How can a small helical protein take hold of a surface where greasy side chains, exposed backbone and a cluster of acids lie close together? That was the problem posed by this site on a DUF2147 domain-containing protein from Polynucleobacter. Every structure here was computed, and every effect came from assessing a predicted interface, with nothing measured.

The target sequence: MLKKQFILSACVLGLIAGNAHAQATDPAIGVWKTIDDKTNEPSSLIKIDEVNGKLEGTIIKTFPKPNEKPLVYCTLCKDDRKDKPILGMKIMTDLRRDKPGVWIDGKILDPEEGEIYRVKIATEDGKKMDVRGYIGVPLLGRTQVWYKAEQ

The starting minibinder, 68 residues long: PDEDELGFRAALRFLRRVARRSPNPADRRRARRLLRILERQGRGASLSEPAFRMLARFMRRMARRRRQ

Modelled complex:
């Protein structure tokens, strides 16, 4: 059946019905632009998807800064991401839904330092998202704001 | 929020203990600096990037010491 999506015309009906709601219902899902705090310029695009009931985030684009060496590989990573390309890297995992637009208890990699932090995210309107990295408890943290990217 | 507040208070207590009693003078200085930052910023505030990294490195160092 799976390889037969192009053959099984009848199964297309079920897939259309099953897929329509799962992919785009939460305002946190989509492509998000990160902002460099010092320059106020875009730093990257992160694609957030729901996989097995959890959110994951992947770097799908980076914006090089003119006066700095670009970070191309995660040379300081300590896990299976060590020396892997930053572009295409899954940096957010394990975010579980607390309520619509609010996902908690996740992990986020800082590819510059190769360190993993806990993370929570919150968006009310799907246009701005608070991304809070923290140590131990959320009260010991730093919040960045990401912006929904235009299609 | 109860667990978050308890964890924050526990972090402050830990930093105060290190600041007063650690045999390592550099760790005492780091703990005092982090206390000043956390107490001035208030609960739930967003730490600056340098302060957040300093706290993270400090906590990792302290975790390694406990393993001896």

Mutations always refer to the binder, while residues numbered above 100 belong to the target. The binder's first two helices met the target's loop around Leu139 and Leu140, a connecting loop ran alongside Gly141 to Thr143, and the third helix faced Tyr117, Ile135 and the acids.

The first trial changed Ser46 to Glu, Ser48 to Asp and Phe52 to Asn. Ser46 had hydrogen-bonded to the Thr143 backbone, Ser48 had grazed Arg142, and Phe52 had nestled among Tyr117, Gly133, Tyr134, Ile135, Gly141 and Arg142. In summary, the prediction was a large setback. No reliable binding arrangement emerged, perhaps because a small amide could not replace a ring in that largely nonpolar hollow.

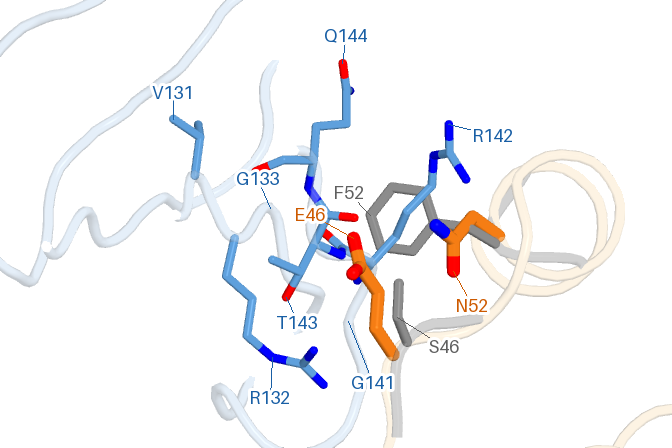
Phe52 to Asn and Ser46 to Glu are overlaid on the earlier pose near Arg132, Gly141 and Thr143, with old side chains gray, new ones orange and target residues blue. Each close-up shows one of several predicted models, with close polar atoms joined by dashes; the text follows the consensus of the predictions, so the two can differ.

Next came Ala45 to Met, Met59 to Ile and Arg60 to Lys. The Ala45 backbone had bonded to Arg132, Met59 had brushed Ile135, and Arg60 had formed a salt bridge with Glu115. The variant showed poorer predicted binding. All those contacts survived, leaving the decline unexplained.

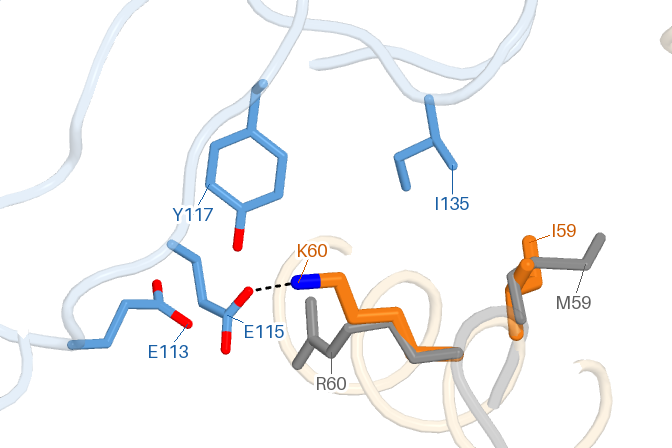
Arg60 to Lys and Met59 to Ile appear beside Glu115, Tyr117 and Ile135.

The third trial combined Leu6 to Arg, Phe8 to Tyr and Gln41 to Lys. Only Phe8 had steadily touched the target, at Leu139 and Leu140. With these mutations, modelled binding came out stronger, and this became the working design. Tyr8 kept both leucines, Gly44 gained a backbone hydrogen bond with Leu139, and Leu55 left Leu140. A better-seated loop may have helped, though no single mutation could be credited.

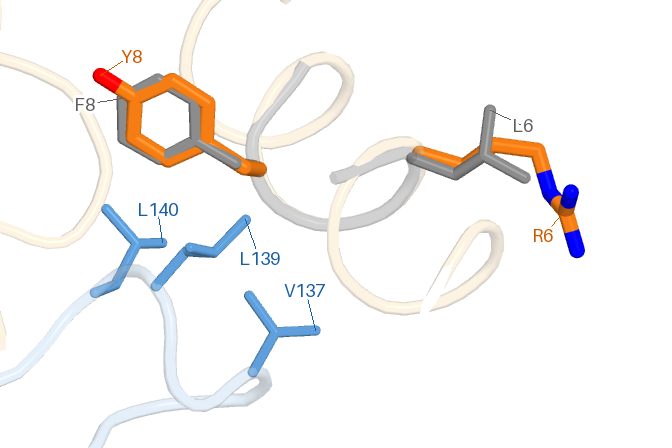
Phe8 to Tyr and Leu6 to Arg are shown with Val137, Leu139 and Leu140.

Then came Glu49 to Leu, Ala56 to Gly and Arg66 to Ala. Glu49 had rested on Arg142 near the like-charged Glu112, Ala56 had met Tyr117 and Ile135, and Arg66 had no lasting partner. It seemed from the model that this variant bound more strongly than the working design, so it was carried forward. Leu49 still lay against Arg142, while Gly56 only skimmed its neighbors. Relief of charge repulsion was a plausible contributor.

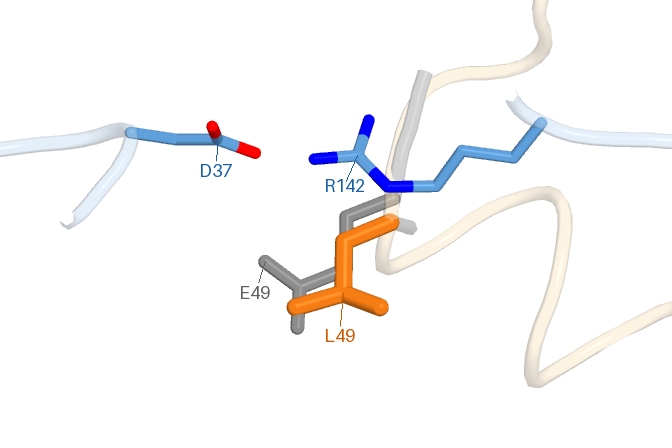
Glu49 to Leu is drawn with the target's Asp37 and Arg142.

The fifth trial returned Tyr8 to Phe, at Leu139 and Leu140, and changed Ala26 to Glu and Met62 to Gln, both away from the interface. Predicted affinity decreased relative to the working design. Phe8 touched the same leucines, so the contacts offered no explanation.

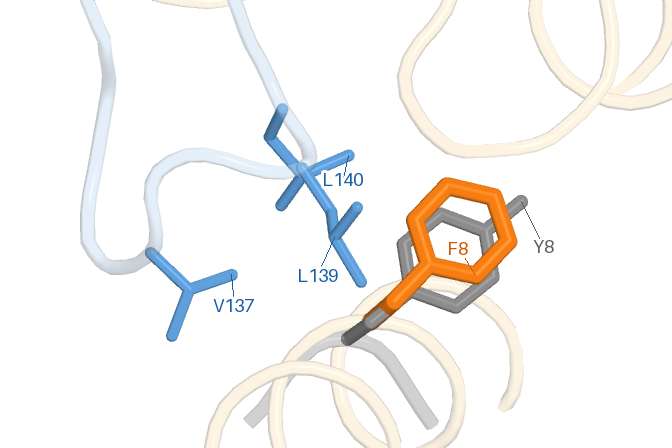
Tyr8 to Phe is seen beside Val137, Leu139 and Leu140.

Tyr8 to Trp followed, with Arg53 to Thr and Leu55 to Asn. Tyr8 had lain against the leucines, Arg53 had paired with Asp110, Glu112 and Glu113, and Leu55 had touched Ile135. The computed verdict was a major setback, and the model could not place the binder with confidence. Lost charge pairing, lost nonpolar contact or an oversized ring could each have contributed.

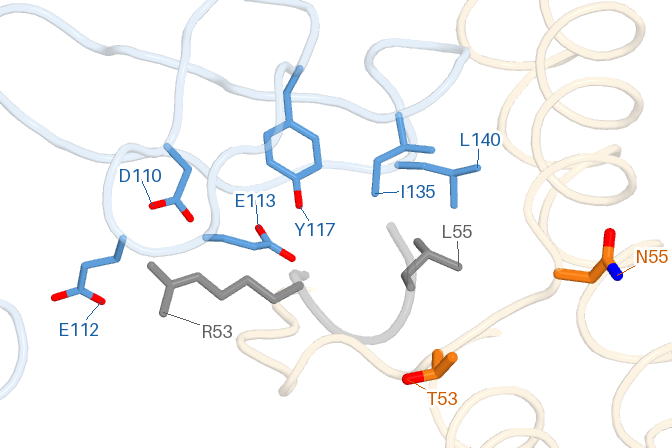
Arg53 to Thr and Leu55 to Asn are overlaid on the earlier pose near Asp110, Glu112, Glu113 and Ile135.

The seventh trial made Ser46 to Glu, Phe52 to Ile and Gly56 to Trp. Ser46 had bonded to Thr143, Phe52 had filled its hollow, and Gly56 had skimmed Tyr117 and Ile135. This variant showed far poorer modelled binding. Glu46 gained a salt bridge to Arg132 and Trp56 a hydrogen bond to Glu115, but Ile52 reached only Tyr117 and Gly141, and Gly44 lost its backbone bonds. The new contacts apparently could not repay an underfilled hollow and a loosened loop.

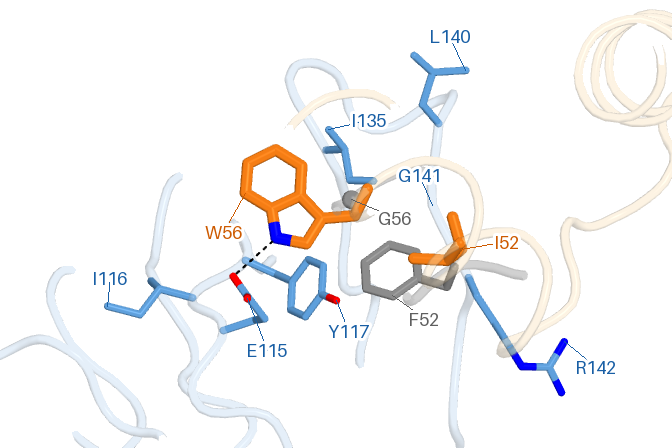
Phe52 to Ile and Gly56 to Trp are shown with Glu115, Tyr117, Ile135 and Gly141.

Next were Gly44 to Ser, Ala45 to Ser and Phe52 to Met. Both loop backbones had bonded to Arg132, Gly44 also to Leu139, while Phe52 occupied the hollow. Here computed binding came out much weaker than for the working design. Met52 kept most of the ring's neighbors, but those loop bonds vanished. Glycine may allow a backbone shape that serine resists.

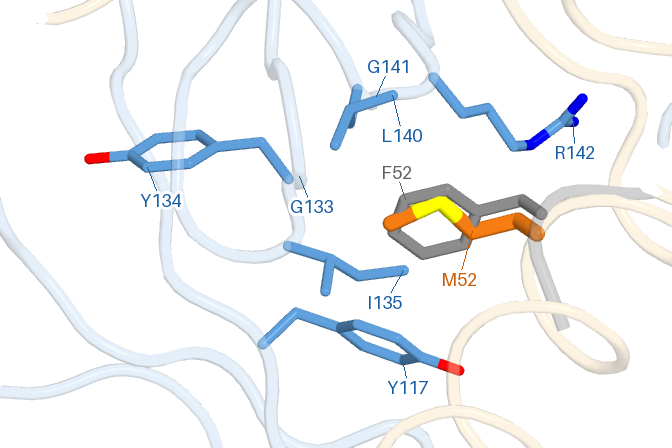
Phe52 to Met is drawn among Tyr117, Tyr134, Ile135, Gly141 and Arg142.

The ninth trial changed Glu5 to Gln, Leu55 to His and Arg60 to Lys. Glu5 had grazed Leu139, Leu55 had leaned on Ile135, and Arg60 now engaged Glu113, Glu115 and Tyr117. The variant appeared, in the prediction, to bind far less strongly. His55 scarcely reached Ile135, Tyr8 lost Leu140, and Lys60 kept Glu115 and found the Ile116 backbone but gave up the rest. Arginine's broad charged tip probably spanned this patch better.

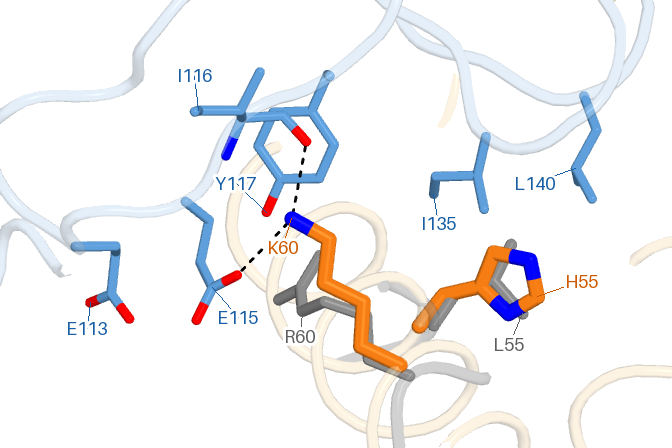
Arg60 to Lys and Leu55 to His appear with Glu113, Glu115, Tyr117 and Ile135.

Ala45 to Thr, Leu47 to Ile and Arg57 to Ser came next. Ala45 had bonded through its backbone to Arg132, Leu47 likewise to Gly141 and Arg142, and Arg57 had paired with Glu113. Expected affinity fell below that of the working design. The loop's bonds to Arg132 and Gly141 disappeared, as did the salt bridge. Side chains that branch next to the backbone may have distorted the loop.

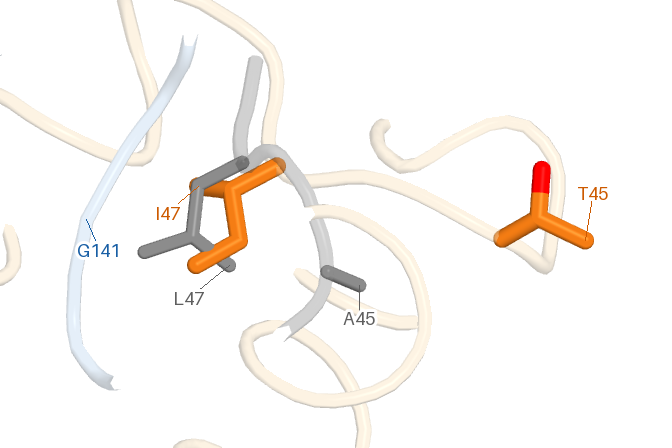
Leu47 to Ile and Ala45 to Thr are shown near Gly141.

The eleventh trial took Ala26 to Arg, Arg43 to Glu and Leu49 to Gln. Ala26 had no steady contact, Arg43 had touched Leu139, and Leu49 had touched Arg142. The predicted result was a neutral change, and the working design stayed. Both contacts persisted, although Leu47 lost its bond to Arg142. Position 49 perhaps needed to be uncharged more than it needed to be greasy.

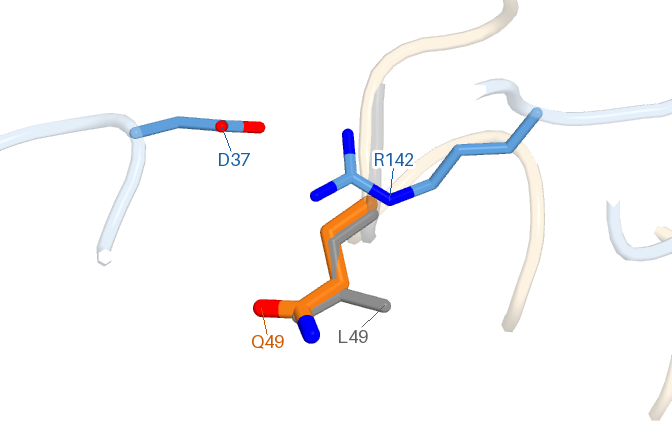
Leu49 to Gln is drawn with the target's Asp37 and Arg142.

Then came Glu5 to Asp, Leu38 to Gln and Ala45 to Gly, at residues that had respectively brushed Leu139, rested against Leu140 and bonded to Arg132. The variant showed much poorer computed binding. All of those contacts went and the binder shifted, with Asp4 and Tyr8 leaving Leu139 and Glu3 finding Lys120 and Arg132. Losing nonpolar cover on Leu140, or making the loop floppier, may have unseated it.

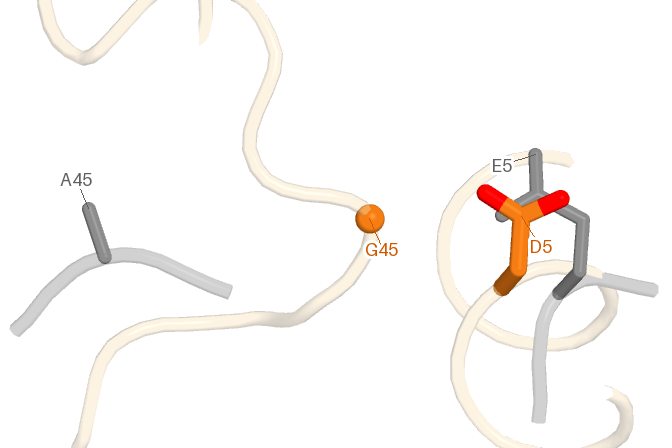
Ala45 to Gly and Glu5 to Asp are shown with the old binder overlaid on the new pose, no target residue being close enough to draw.

The thirteenth trial tested Ala11 to Leu, Arg43 to Ala and Arg60 to Ile. Ala11 had just reached Leu140, Arg43 had met Leu139, and Arg60 had held Glu113, Glu115 and Tyr117. With these mutations, predicted binding came out weaker. Leu11 settled against Leu140 and Ala43 kept Leu139, but Ile60 merely touched Glu115. The lost salt bridges were the likeliest cost.

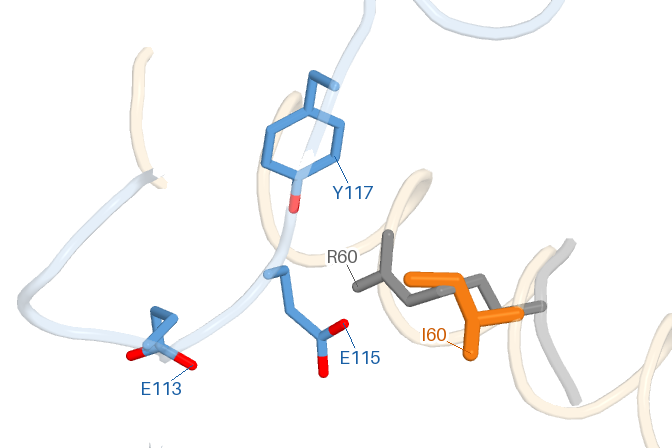
Arg60 to Ile is seen beside Glu113, Glu115 and Tyr117.

Glu5 to Gln, Ser46 to Asn and Arg57 to Pro followed. Glu5 had grazed Leu139, Ser46 had bonded to Thr143, and Arg57 had paired with Glu113. The model suggested that this variant bound less strongly than the working design. Asn46 kept its bond and added contact with Arg142, but Pro57 gave up the salt bridge and Asp4 left Pro138. Proline may also have strained the third helix.

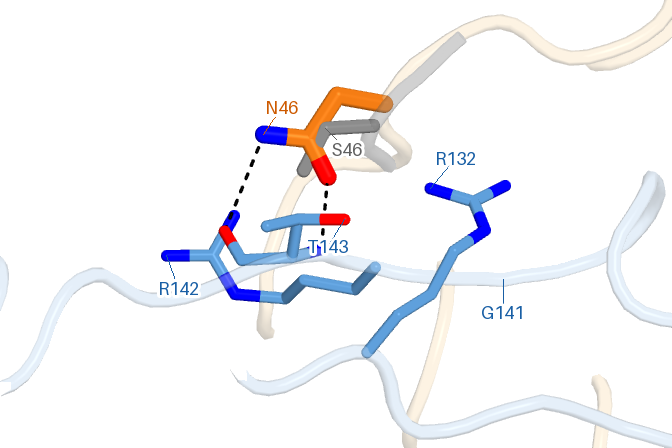
Ser46 to Asn is shown with Arg132, Arg142 and Thr143.

The fifteenth trial changed Arg13 to Ala, Arg33 to Ile and Arg43 to Pro. Only Arg43 had a lasting contact, with Leu139. Computed affinity increased, and the variant became the working design. Pro43 still touched Leu139, so the contacts did not explain the gain. Proline may have stiffened the loop in a useful shape, though its effect was not isolated.

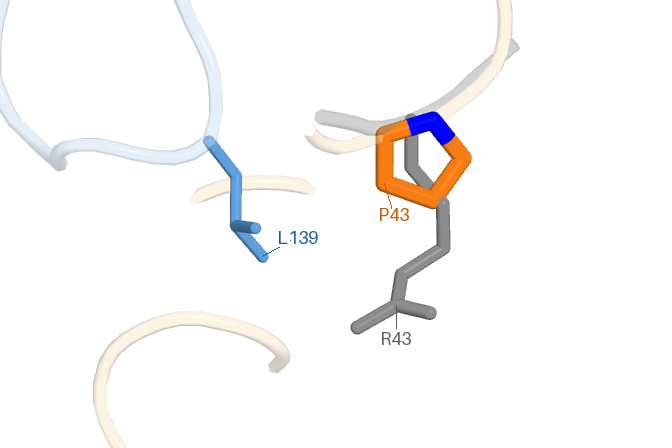
Arg43 to Pro is drawn beside Leu139.

Then came Leu47 to Met, Phe52 to Tyr and Gly56 to Ser. Leu47 had bonded to Gly141 and Arg142, Phe52 had sat in its hollow, and Gly56 had skimmed Tyr117 and Ile135. The predicted outcome was a setback. Met47 kept the backbone bonds but no longer lay snugly against Gly141, Tyr52 added hydrogen bonds to the Gly133 and Tyr134 backbones, and Ser56 bonded to Tyr117. Burying hydroxyls may have cost more in lost hydration than those bonds returned.

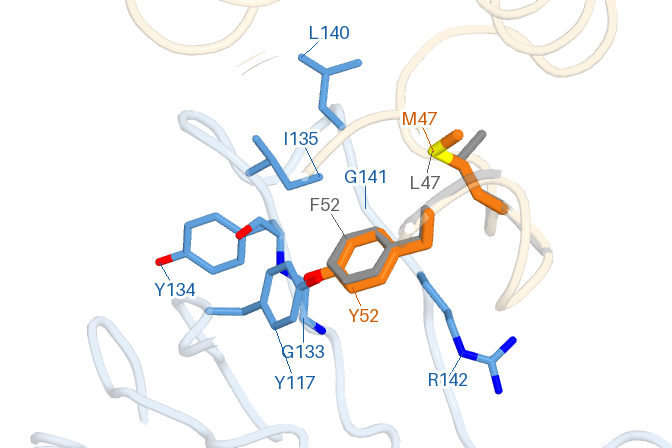
Phe52 to Tyr and Leu47 to Met appear among Tyr117, Gly133, Tyr134 and Gly141.

The best design overall carried the mutations of the third, fourth and fifteenth trials. It had a confidently modelled interface and was predicted to bind far better than the start.

Its sequence: PDEDERGYRAALAFLRRVARRSPNPADRRRARILLRILERKGPGASLSLPAFRMLGRFMRRMARRARQ

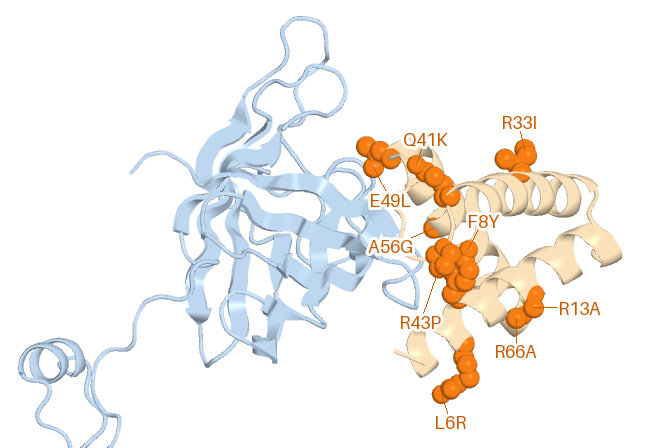
The whole final complex has the target in pale blue, the binder in pale orange and side chains differing from the start as orange spheres.

So what did this target want from a binder? Mutations always came in groups, so each preference remained an inference. The predictions favored phenylalanine at position 52, between the target's Tyr117, Ile135 and Gly141, with Leu55 and a tiny residue at 56 nearby. They favored arginines at 53, 57 and 60 facing the acids, an uncharged residue at 49, and Tyr8 and Leu38 covering the target's exposed leucines. In the binder's loop, they favored Pro43, Gly44, Ala45, Ser46 and Leu47, presenting hydrogen bonds to Arg132 and to the target's backbone from Leu139 to Thr143. They argued against replacing Phe52, putting polar residues at 38 or 55, trading away those arginines, and adding hydrogen bonds at the expense of the loop's fit.